Mutating an antibody Fv against an Alistipes S24 family peptidase

The target is an S24 family peptidase from Alistipes, possibly a single domain of it: METTLIPKCDGGLRIVGDSMYPLLKSGDIVFYKQVHDIMHSIIWGEMYLISFYIDGDEYVSGKYLQKSDIPDHIVLVSYNEHHKPMEIHINRIRALAFIKASLRLNSLK

The starting Fv, numbered sequentially along each chain: VH: EVQLVESGGGLVQPGGSLRLSCAASGFTVRDDYVHWVRQAPGKGLEWVAYIYAKKDFTYYADSVKGRFTISADTSKNTAYLQMNSLRAEDTAVYYCARKEVGDDDKMSPVRFLDYWGQGTLVTVSS VL: DIQMTQSPSSLSASVGDRVTITCRASQSIGRLLAWYQQKPGKAPKLLIYSASYLQSGVPSRFSGSRSGTDFTLTISSLQPEDFATYYCQQQVGYESTFGQGTKVEIK

Predicted complex (target, then binder):
């Protein structure tokens, strides 16, 4: 289930997986603002929601983005230290969004 | 298995030129990065330059930019460092080192300098 | 430009000691850091990559960790072959920077 945004943003979606654990946990809702010019609009070191393809499968993940030492590549850094920093060619990126806010729905009181 | 062998070091006067070679085996110079890292006597490591010959991409440290040129001859599986306008502060042991490149078609882990040569000494002195 | 400040510049230790070496980045580098060991007259050898991953063939007494911009190399029980100089290296973007090194000497 997707939730729509509360702050000024383009959408919300529920996090799956553990790449940003424990900063973002599976089930947290992130609110994002889409980045339209991937080559020129990245604020390096900041956290983004990134959608990319590997072998025809789409993946959506929260990542910190860092500069690569290869042209047309970026480095994806997970908050969770059990995930190695990874390089990816920018042509594999379907969508990029800046994470504006997050919401965690805790258990009932 | 993976080896890098530097050669071409020696004594040269200030303002002179020297070309270093980095002969590689166990990997293809075209397909991986080759870095040059230097170490002045009794001092720490200083990164100098790298080449990614597959994409014809080079990058230089500010201290050598405009004076040094890195290149590769893929038919000889060898990288080169052409050093011009040499200065006393360029005196160092020069190492070449490999950084493995992942598949351009896939996401791959960030890599570091896993294999180094034994170095070649360059002395710049009057 | 990213500066890497290593401390201490040297230390003396005995076989069996726990040794800790610290490297501080002048700005955020994520986990894009490696540790190298260098013995006199020899080339550097990669020990730890991406801050905390052990390179193949490196003994498990070596470990790496990060807290913010502070990176730590730990040798849990120093062995005679561990007396060497250790360097950190950052690799953000096209330029790379080494720390100035930490010499580990026998006491």
């Amino acid at each position: 289930m997707e939730t729509t945004l509360i702050p000024k943003c383009d959408g919300g979606l529920r996090i799956v997986g553990d790449s940003m654990y424990p900063l973002l946990k599976s089930g947290d809702i992130v609110f994002y603002k889409q980045v339209h010019d991937i080559m020129h609009s990245i604020i390096w070191g900041e956290m983004y929601l990134i959608s990319f393809y590997i072998d025809g499968d789409e993946y959506v993940s929260g990542k910190y983005l860092q500069k690569s030492d290869i042209p047309d590549h970026i480095v994806l850094v997970s908050y969770n230290e059990h995930h190695k920093p990874m390089e990816i060619h920018i042509n594999r990126i379907r969508a990029l969004a800046f994470i504006k806010a997050s919401l965690r729905l805790n258990s009932l009181k | 298995e993976v080896q890098l062998v530097e050669s071409g070091g020696g004594l040269v006067q200030p303002g002179g030129s020297l070309r270093l070679s980095c002969a590689a085996s166990g990997f293809t110079v075209r397909d991986d990065y080759v870095h040059w890292v230097r170490q002045a006597p009794g001092k720490g490591l200083e990164w100098v330059a790298y080449i990614y010959a597959k994409k014809d991409f080079t990058y230089y440290a500010d201290s050598v930019k405009g004076r040094f040129t890195i290149s590769a001859d893929t038919s000889k599986n060898t990288a080169y460092l052409q050093m011009n306008s040499l200065r006393a502060e360029d005196t160092a042991v020069y190492y070449c080192a490999r950084k493995e490149v992942g598949d351009d078609d896939k996401m791959s882990p960030v890599r570091f300098l896993d294999y180094w040569g034994q170095g070649t000494l360059v002395t710049v002195s009057s | 430009d990213i500066q890497m400040t290593q401390s201490p510049s040297s230390l003396s230790a005995s076989v069996g000691d726990r040794v800790t070496i610290t490297c501080r980045a002048s700005q955020s580098i994520g986990r894009l850091l490696a540790w190298y060991q260098q013995k006199p007259g020899k080339a550097p050898k990669l020990l730890i990559y991406s801050a905390s991953y052990l390179q193949s063939g490196v003994p498990s007494r070596f470990s790496g960790s990060r807290s913010g911009t502070d990176f730590t190399l730990t040798i849990s029980s120093l062995q005679p072959e561990d007396f060497a100089t250790y360097y950190c290296q950052q690799q953000v973007g096209y330029e790379s920077t080494f720390g100035q090194g930490t010499k580990v000497e026998i006491k």

All structures and binding outcomes described here come from a prediction model, not from measurement.

1. The first candidate combines light G30R and light Y94F. In the starting design, our initial parent, light G30 grazes target Q66 and light Y94 rests against target D69. The pair is predicted to be severely damaging. The model cannot place the complex with confidence, so there are no new contacts to interpret, and neither mutation can be singled out.

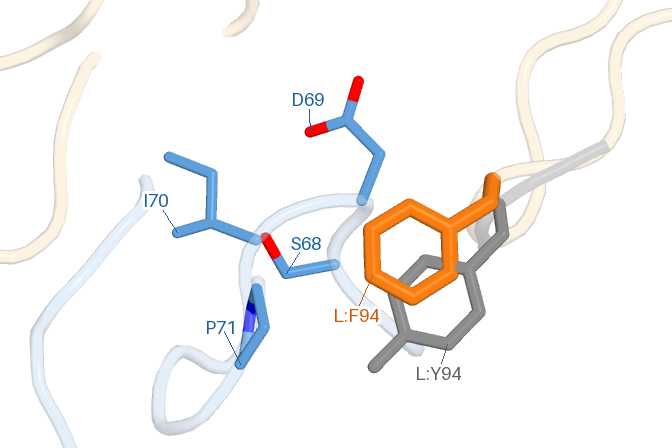
Light Y94F overlaid on the parent's pose near target S68, D69, I70 and P71, with the old side chain gray, the new one orange and target residues blue. The close-ups each come from a single predicted structure, whose polar contacts are dashed; the text counts only contacts that most of the models share.

2. Light G30H puts a ring on the same CDR-L1 position, where glycine only skims target Q66. This is predicted to be advantageous, and the candidate becomes the parent. The histidine lies against target G45, Y64, Q66 and V77, while light V92 also picks up Q66. It probably covers a partly hydrophobic patch that glycine leaves bare.

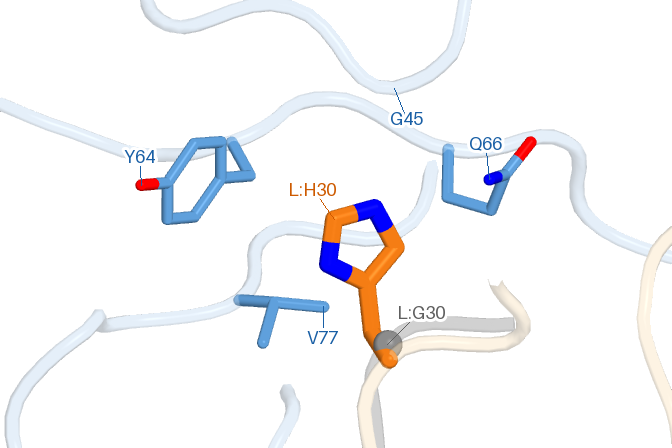
Light G30H with target G45, Y64, Q66 and V77.

3. Heavy D104P replaces a CDR-H3 aspartate that hydrogen-bonds to target H73. The change is predicted to be damaging and is dropped. Proline merely brushes target H89 and R92, so the likely cost is a polar contact given up with little in return.

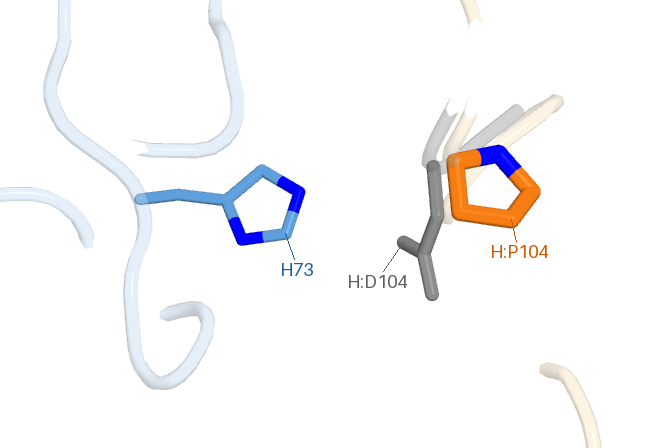
Heavy D104P with target H73.

4. Heavy D104P returns alongside heavy S108Y and light H30L. In the parent, heavy D104 bonds to target H73, heavy S108 pairs backbone to backbone with target E87, and light H30 covers the patch around target Y64. Together they are predicted to be advantageous, and all three are carried forward. Heavy Y108 keeps the backbone bond, packs against target I70, H73 and E87, and hydrogen-bonds to H73, perhaps replacing what the aspartate supplied. Light L30 holds target Y64, Q66 and V77. Since the proline alone is unfavorable, the gain presumably comes from its companions or from the combination.

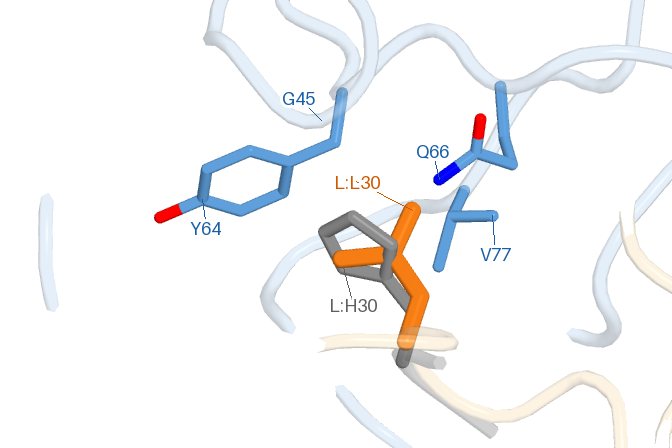
Light H30L with target G45, Y64, Q66 and V77.

5. Next come heavy D105T and light R31W. Heavy D105 sits at the fringe of target I54 and R92, whereas light R31 hydrogen-bonds to the backbone of target S78 and H83 and leans on E81 and P85. The prediction is that the pair is damaging, so the parent stays. The threonine remains peripheral. The tryptophan packs against target V77 and E81 but makes neither backbone bond, and the salt bridge from light R66 to target E81 disappears. I suspect the lost arginine, though it is not isolated here.

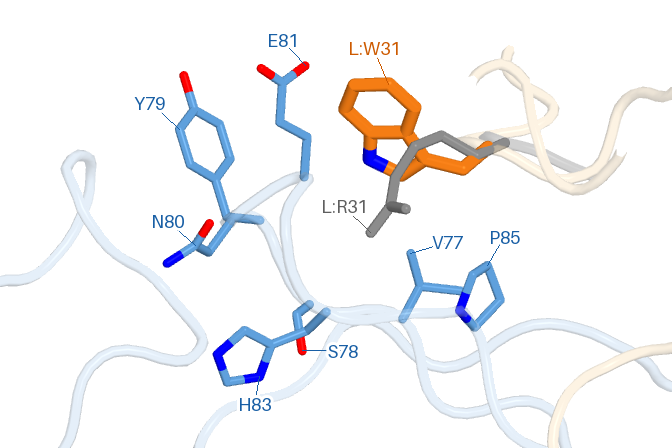
Light R31W with target V77, S78, Y79, N80, E81, H83 and P85.

6. Heavy M107P alters the residue lying on target F52, I54, M86 and I88. It is predicted to be tolerated, without displacing the parent. Proline reaches the same hydrophobic residues, which suggests that this surface accepts a compact nonpolar side chain as readily as a long one.

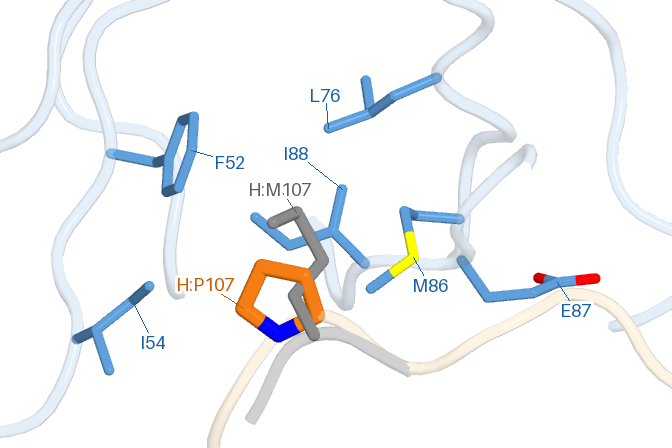
Heavy M107P with target F52, I54, L76, M86, E87 and I88.

7. This candidate pairs heavy Y33L with heavy V101R. Both original residues touch target I70, and the tyrosine also contacts target D69 and hydrogen-bonds to the backbone of both. The pair is predicted to be advantageous and gives us a new parent. The leucine and arginine each pack against I70, and heavy Y52 joins them as heavy Y108 lets go of it. Repacking around I70 may help, as may extra positive charge near the acidic D69, although no new salt bridge appears. With hydrogen bonds lost, the contacts do not clearly explain the gain.

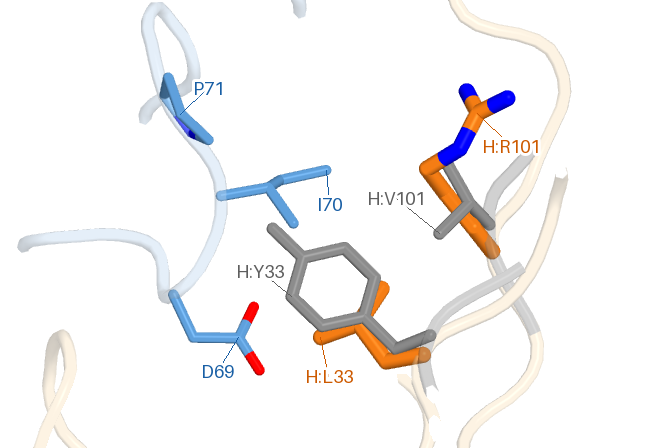
Heavy Y33L and V101R with target D69, I70 and P71.

8. Light Y94P removes the CDR-L3 ring that rests on target D69. The model predicts that this is tolerated, and the parent is unchanged. Proline only skirts target S68 and D69, while heavy Y52 gains contact with target P71. The tyrosine therefore seems dispensable, which casts suspicion on light G30R in the first candidate, albeit in a different background.

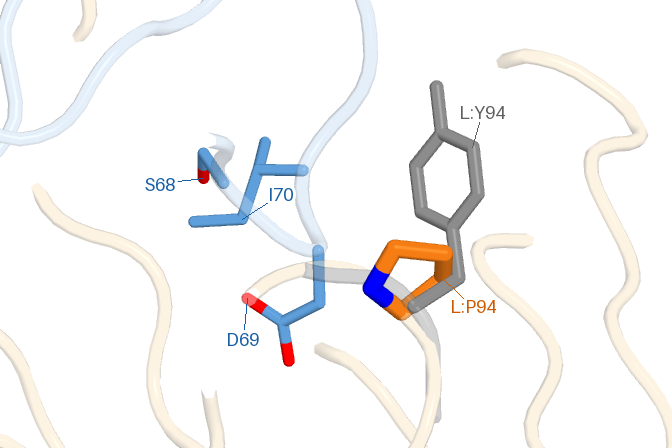
Light Y94P with target S68, D69 and I70.

9. Light R31Q, Y53S and G93R go in together. All three original residues hydrogen-bond to target backbone: light R31 at S78 and H83, light Y53 at E81 and H82, and light G93 at K67. The set is predicted to be damaging and is not kept. Glutamine preserves only the S78 bond, serine hardly reaches target K84, and arginine gives up the K67 bond for a glancing contact with target D69. Any of these losses could be responsible.

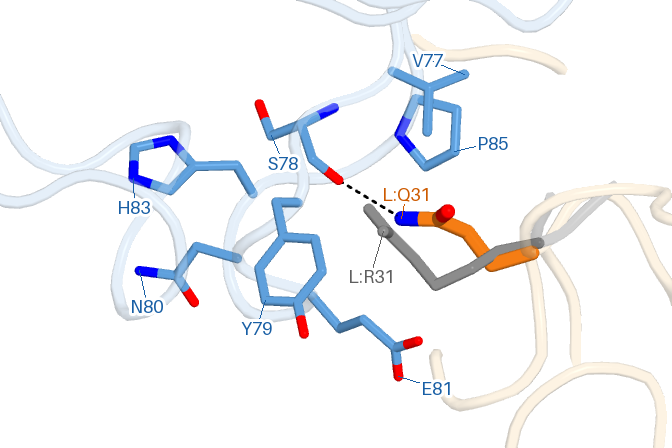
Light R31Q with target V77, S78, Y79, N80, E81, H83 and P85.

10. Heavy K106E, M107P and V110L all fall in CDR-H3. The lysine forms a salt bridge with target D55, the methionine covers target F52 and M86, and the valine packs against target V75, P85 and M86 while bonding to the P85 backbone. This combination is predicted to be tolerated, with no gain over the parent. The glutamate sits near the like-charged D55, the proline meets target I54, I88 and R92, and the leucine keeps V75, P85 and the backbone bond. Retained hydrophobic packing and a new bond from the heavy P104 backbone to target H73 may offset any repulsion.

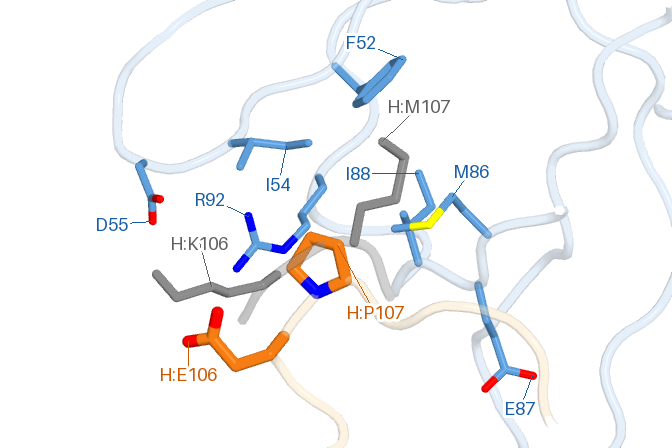
Heavy M107P and K106E with target F52, I54, D55, M86, E87, I88 and R92.

11. Here the mutations are heavy F57H, M107I and P109E, replacing residues that lie on target P71, on F52 and M86, and on M86, respectively. They too are predicted to be tolerated, and the parent stands. Histidine keeps P71 and adds a bond to the target D69 backbone, isoleucine spans target I54, M86, I88 and R92, and glutamate forms a salt bridge with target K84. Light R66 loses its bridge to target E81, so gains and losses may simply cancel.

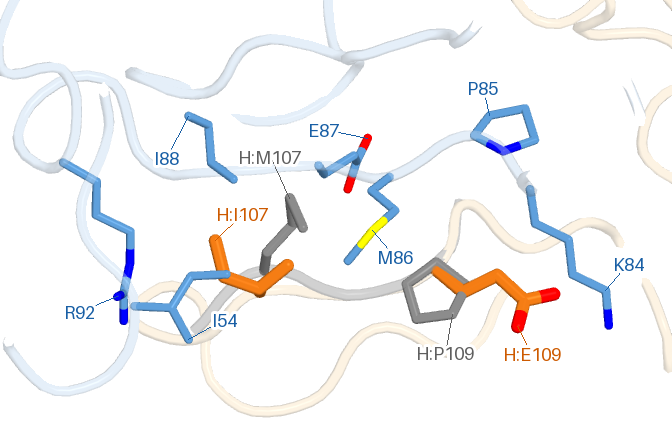
Heavy M107I and P109E with target I54, K84, P85, M86, E87, I88 and R92.

12. Heavy Y50L is combined with heavy P109T. The tyrosine packs against target D69 and bonds to its backbone, and the proline touches target M86. The result is predicted to be damaging, and both are discarded. Leucine makes no lasting contact with the target, whereas threonine keeps M86 and adds K84. That makes the loss of the tyrosine's hold on D69 the more plausible cause.

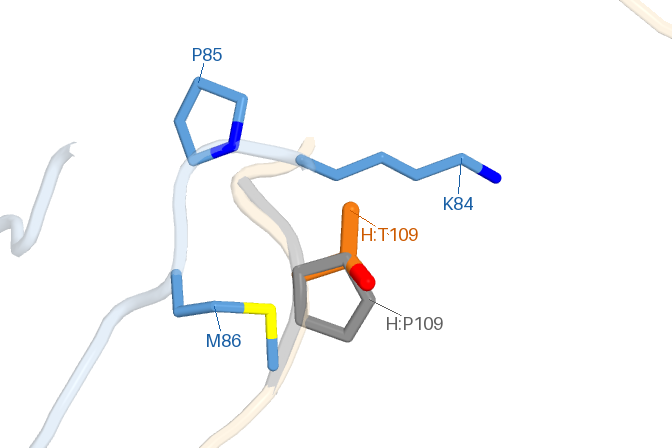
Heavy P109T with target K84, P85 and M86.

13. Heavy P109Y and light L30W enlarge residues that contact target M86 and target Y64 and V77, respectively. The candidate is predicted to be damaging, leaving the parent in place. The tyrosine trades M86 for target K84, and the tryptophan covers target G45, Y64, Q66 and V77, much as histidine does. The contacts offer no clear explanation, though either ring may be too bulky.

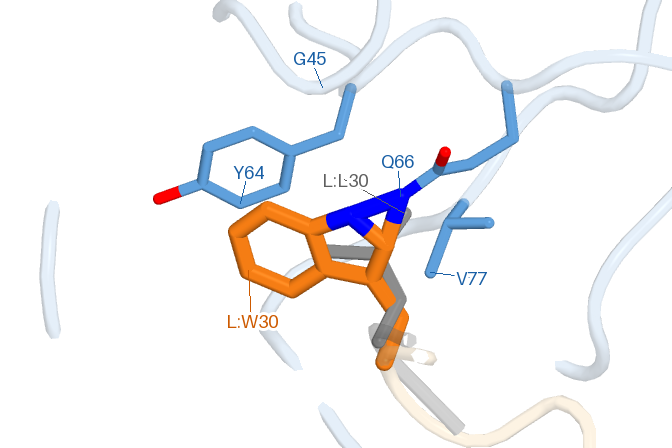
Light L30W with target G45, Y64, Q66 and V77.

14. Heavy L33H accompanies light R31N and Y53Q. The leucine sits on target I70, while the arginine and tyrosine bond to the target backbone at S78, E81, H82 and H83. This set is predicted to be severely damaging and is rejected. Histidine is barely in reach of I70, asparagine loses both of arginine's bonds, and glutamine keeps only the bond to E81. The light R66 salt bridge goes too. Weakening two separate parts of the interface at once probably accounts for the large drop.

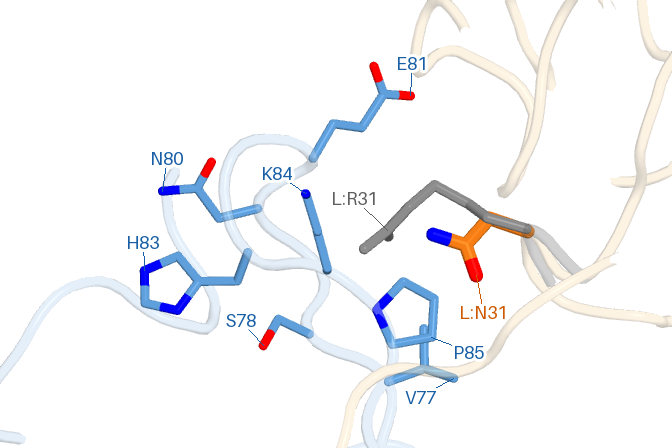
Light R31N with target V77, S78, N80, E81, H83, K84 and P85.

15. Heavy P109E now appears alone, replacing the proline on target M86. It is predicted to be tolerated but is not adopted. Glutamate retains M86 and forms a salt bridge with target K84. The bridge brings no evident benefit, perhaps because the pairing barely repays the cost of stripping water from both charges.

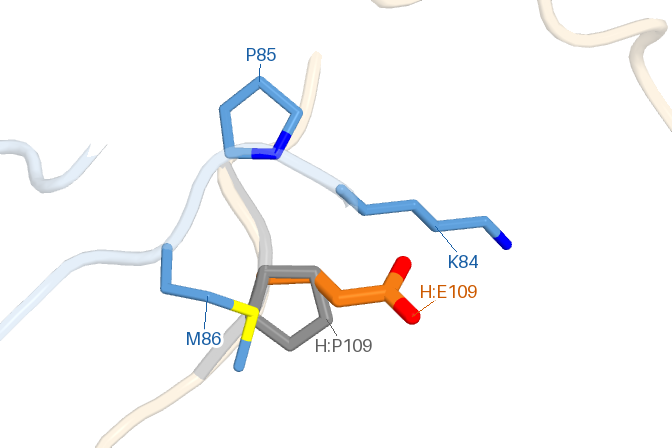
Heavy P109E with target K84, P85 and M86.

16. Heavy K106E, on its own, reverses the charge that pairs with target D55. The reversal is predicted to be tolerated, and the parent is retained. Glutamate has only fleeting contact with target E87 and R92, and the heavy P104 backbone again bonds to target H73. The D55 salt bridge appears to be expendable.

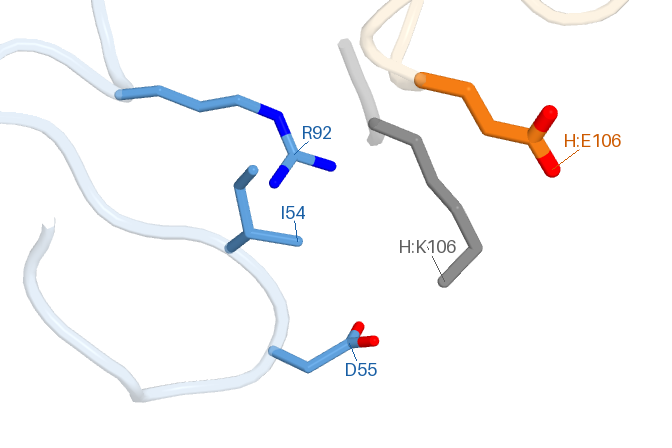
Heavy K106E with target I54, D55 and R92.

The best design is candidate 7, which differs from the start by heavy Y33L, V101R, D104P and S108Y and light G30L. It is predicted to be far better than the starting Fv, with moderate confidence in the modelled interface.

Its sequence: VH: EVQLVESGGGLVQPGGSLRLSCAASGFTVRDDLVHWVRQAPGKGLEWVAYIYAKKDFTYYADSVKGRFTISADTSKNTAYLQMNSLRAEDTAVYYCARKERGDPDKMYPVRFLDYWGQGTLVTVSS VL: DIQMTQSPSSLSASVGDRVTITCRASQSILRLLAWYQQKPGKAPKLLIYSASYLQSGVPSRFSGSRSGTDFTLTISSLQPEDFATYYCQQQVGYESTFGQGTKVEIK

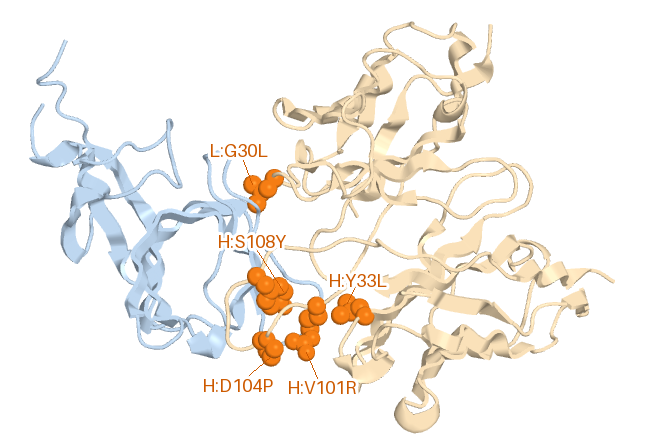
The final complex, with the target pale blue, the Fv pale orange and the side chains that differ from the start as orange spheres.

On this target, the predictions favor a medium-sized side chain at light 30, histidine or leucine, over target Y64 and V77. They favor keeping light R31 and Y53, which hydrogen-bond to the target loop from S78 to H83. Every candidate replacing either fares worse, though always with other mutations present. Around target D69 and I70, the preferred arrangement keeps heavy Y50 and the heavy K99 salt bridge, with heavy L33 and R101 against the isoleucine. In CDR-H3, the favored pattern is nonpolar residues at heavy 107 and 110 facing the surface around target M86, a tyrosine at heavy 108 against target H73, and backbone pairing with target P85 and E87.

Salt bridges to target D55 and K84 make little predicted difference, as does the ring at light 94. The predictions argue against heavy D104P alone and against shortening the side chains that reach the target backbone. Less firmly, they discourage arginine or tryptophan at light 30 and tyrosine at heavy 109.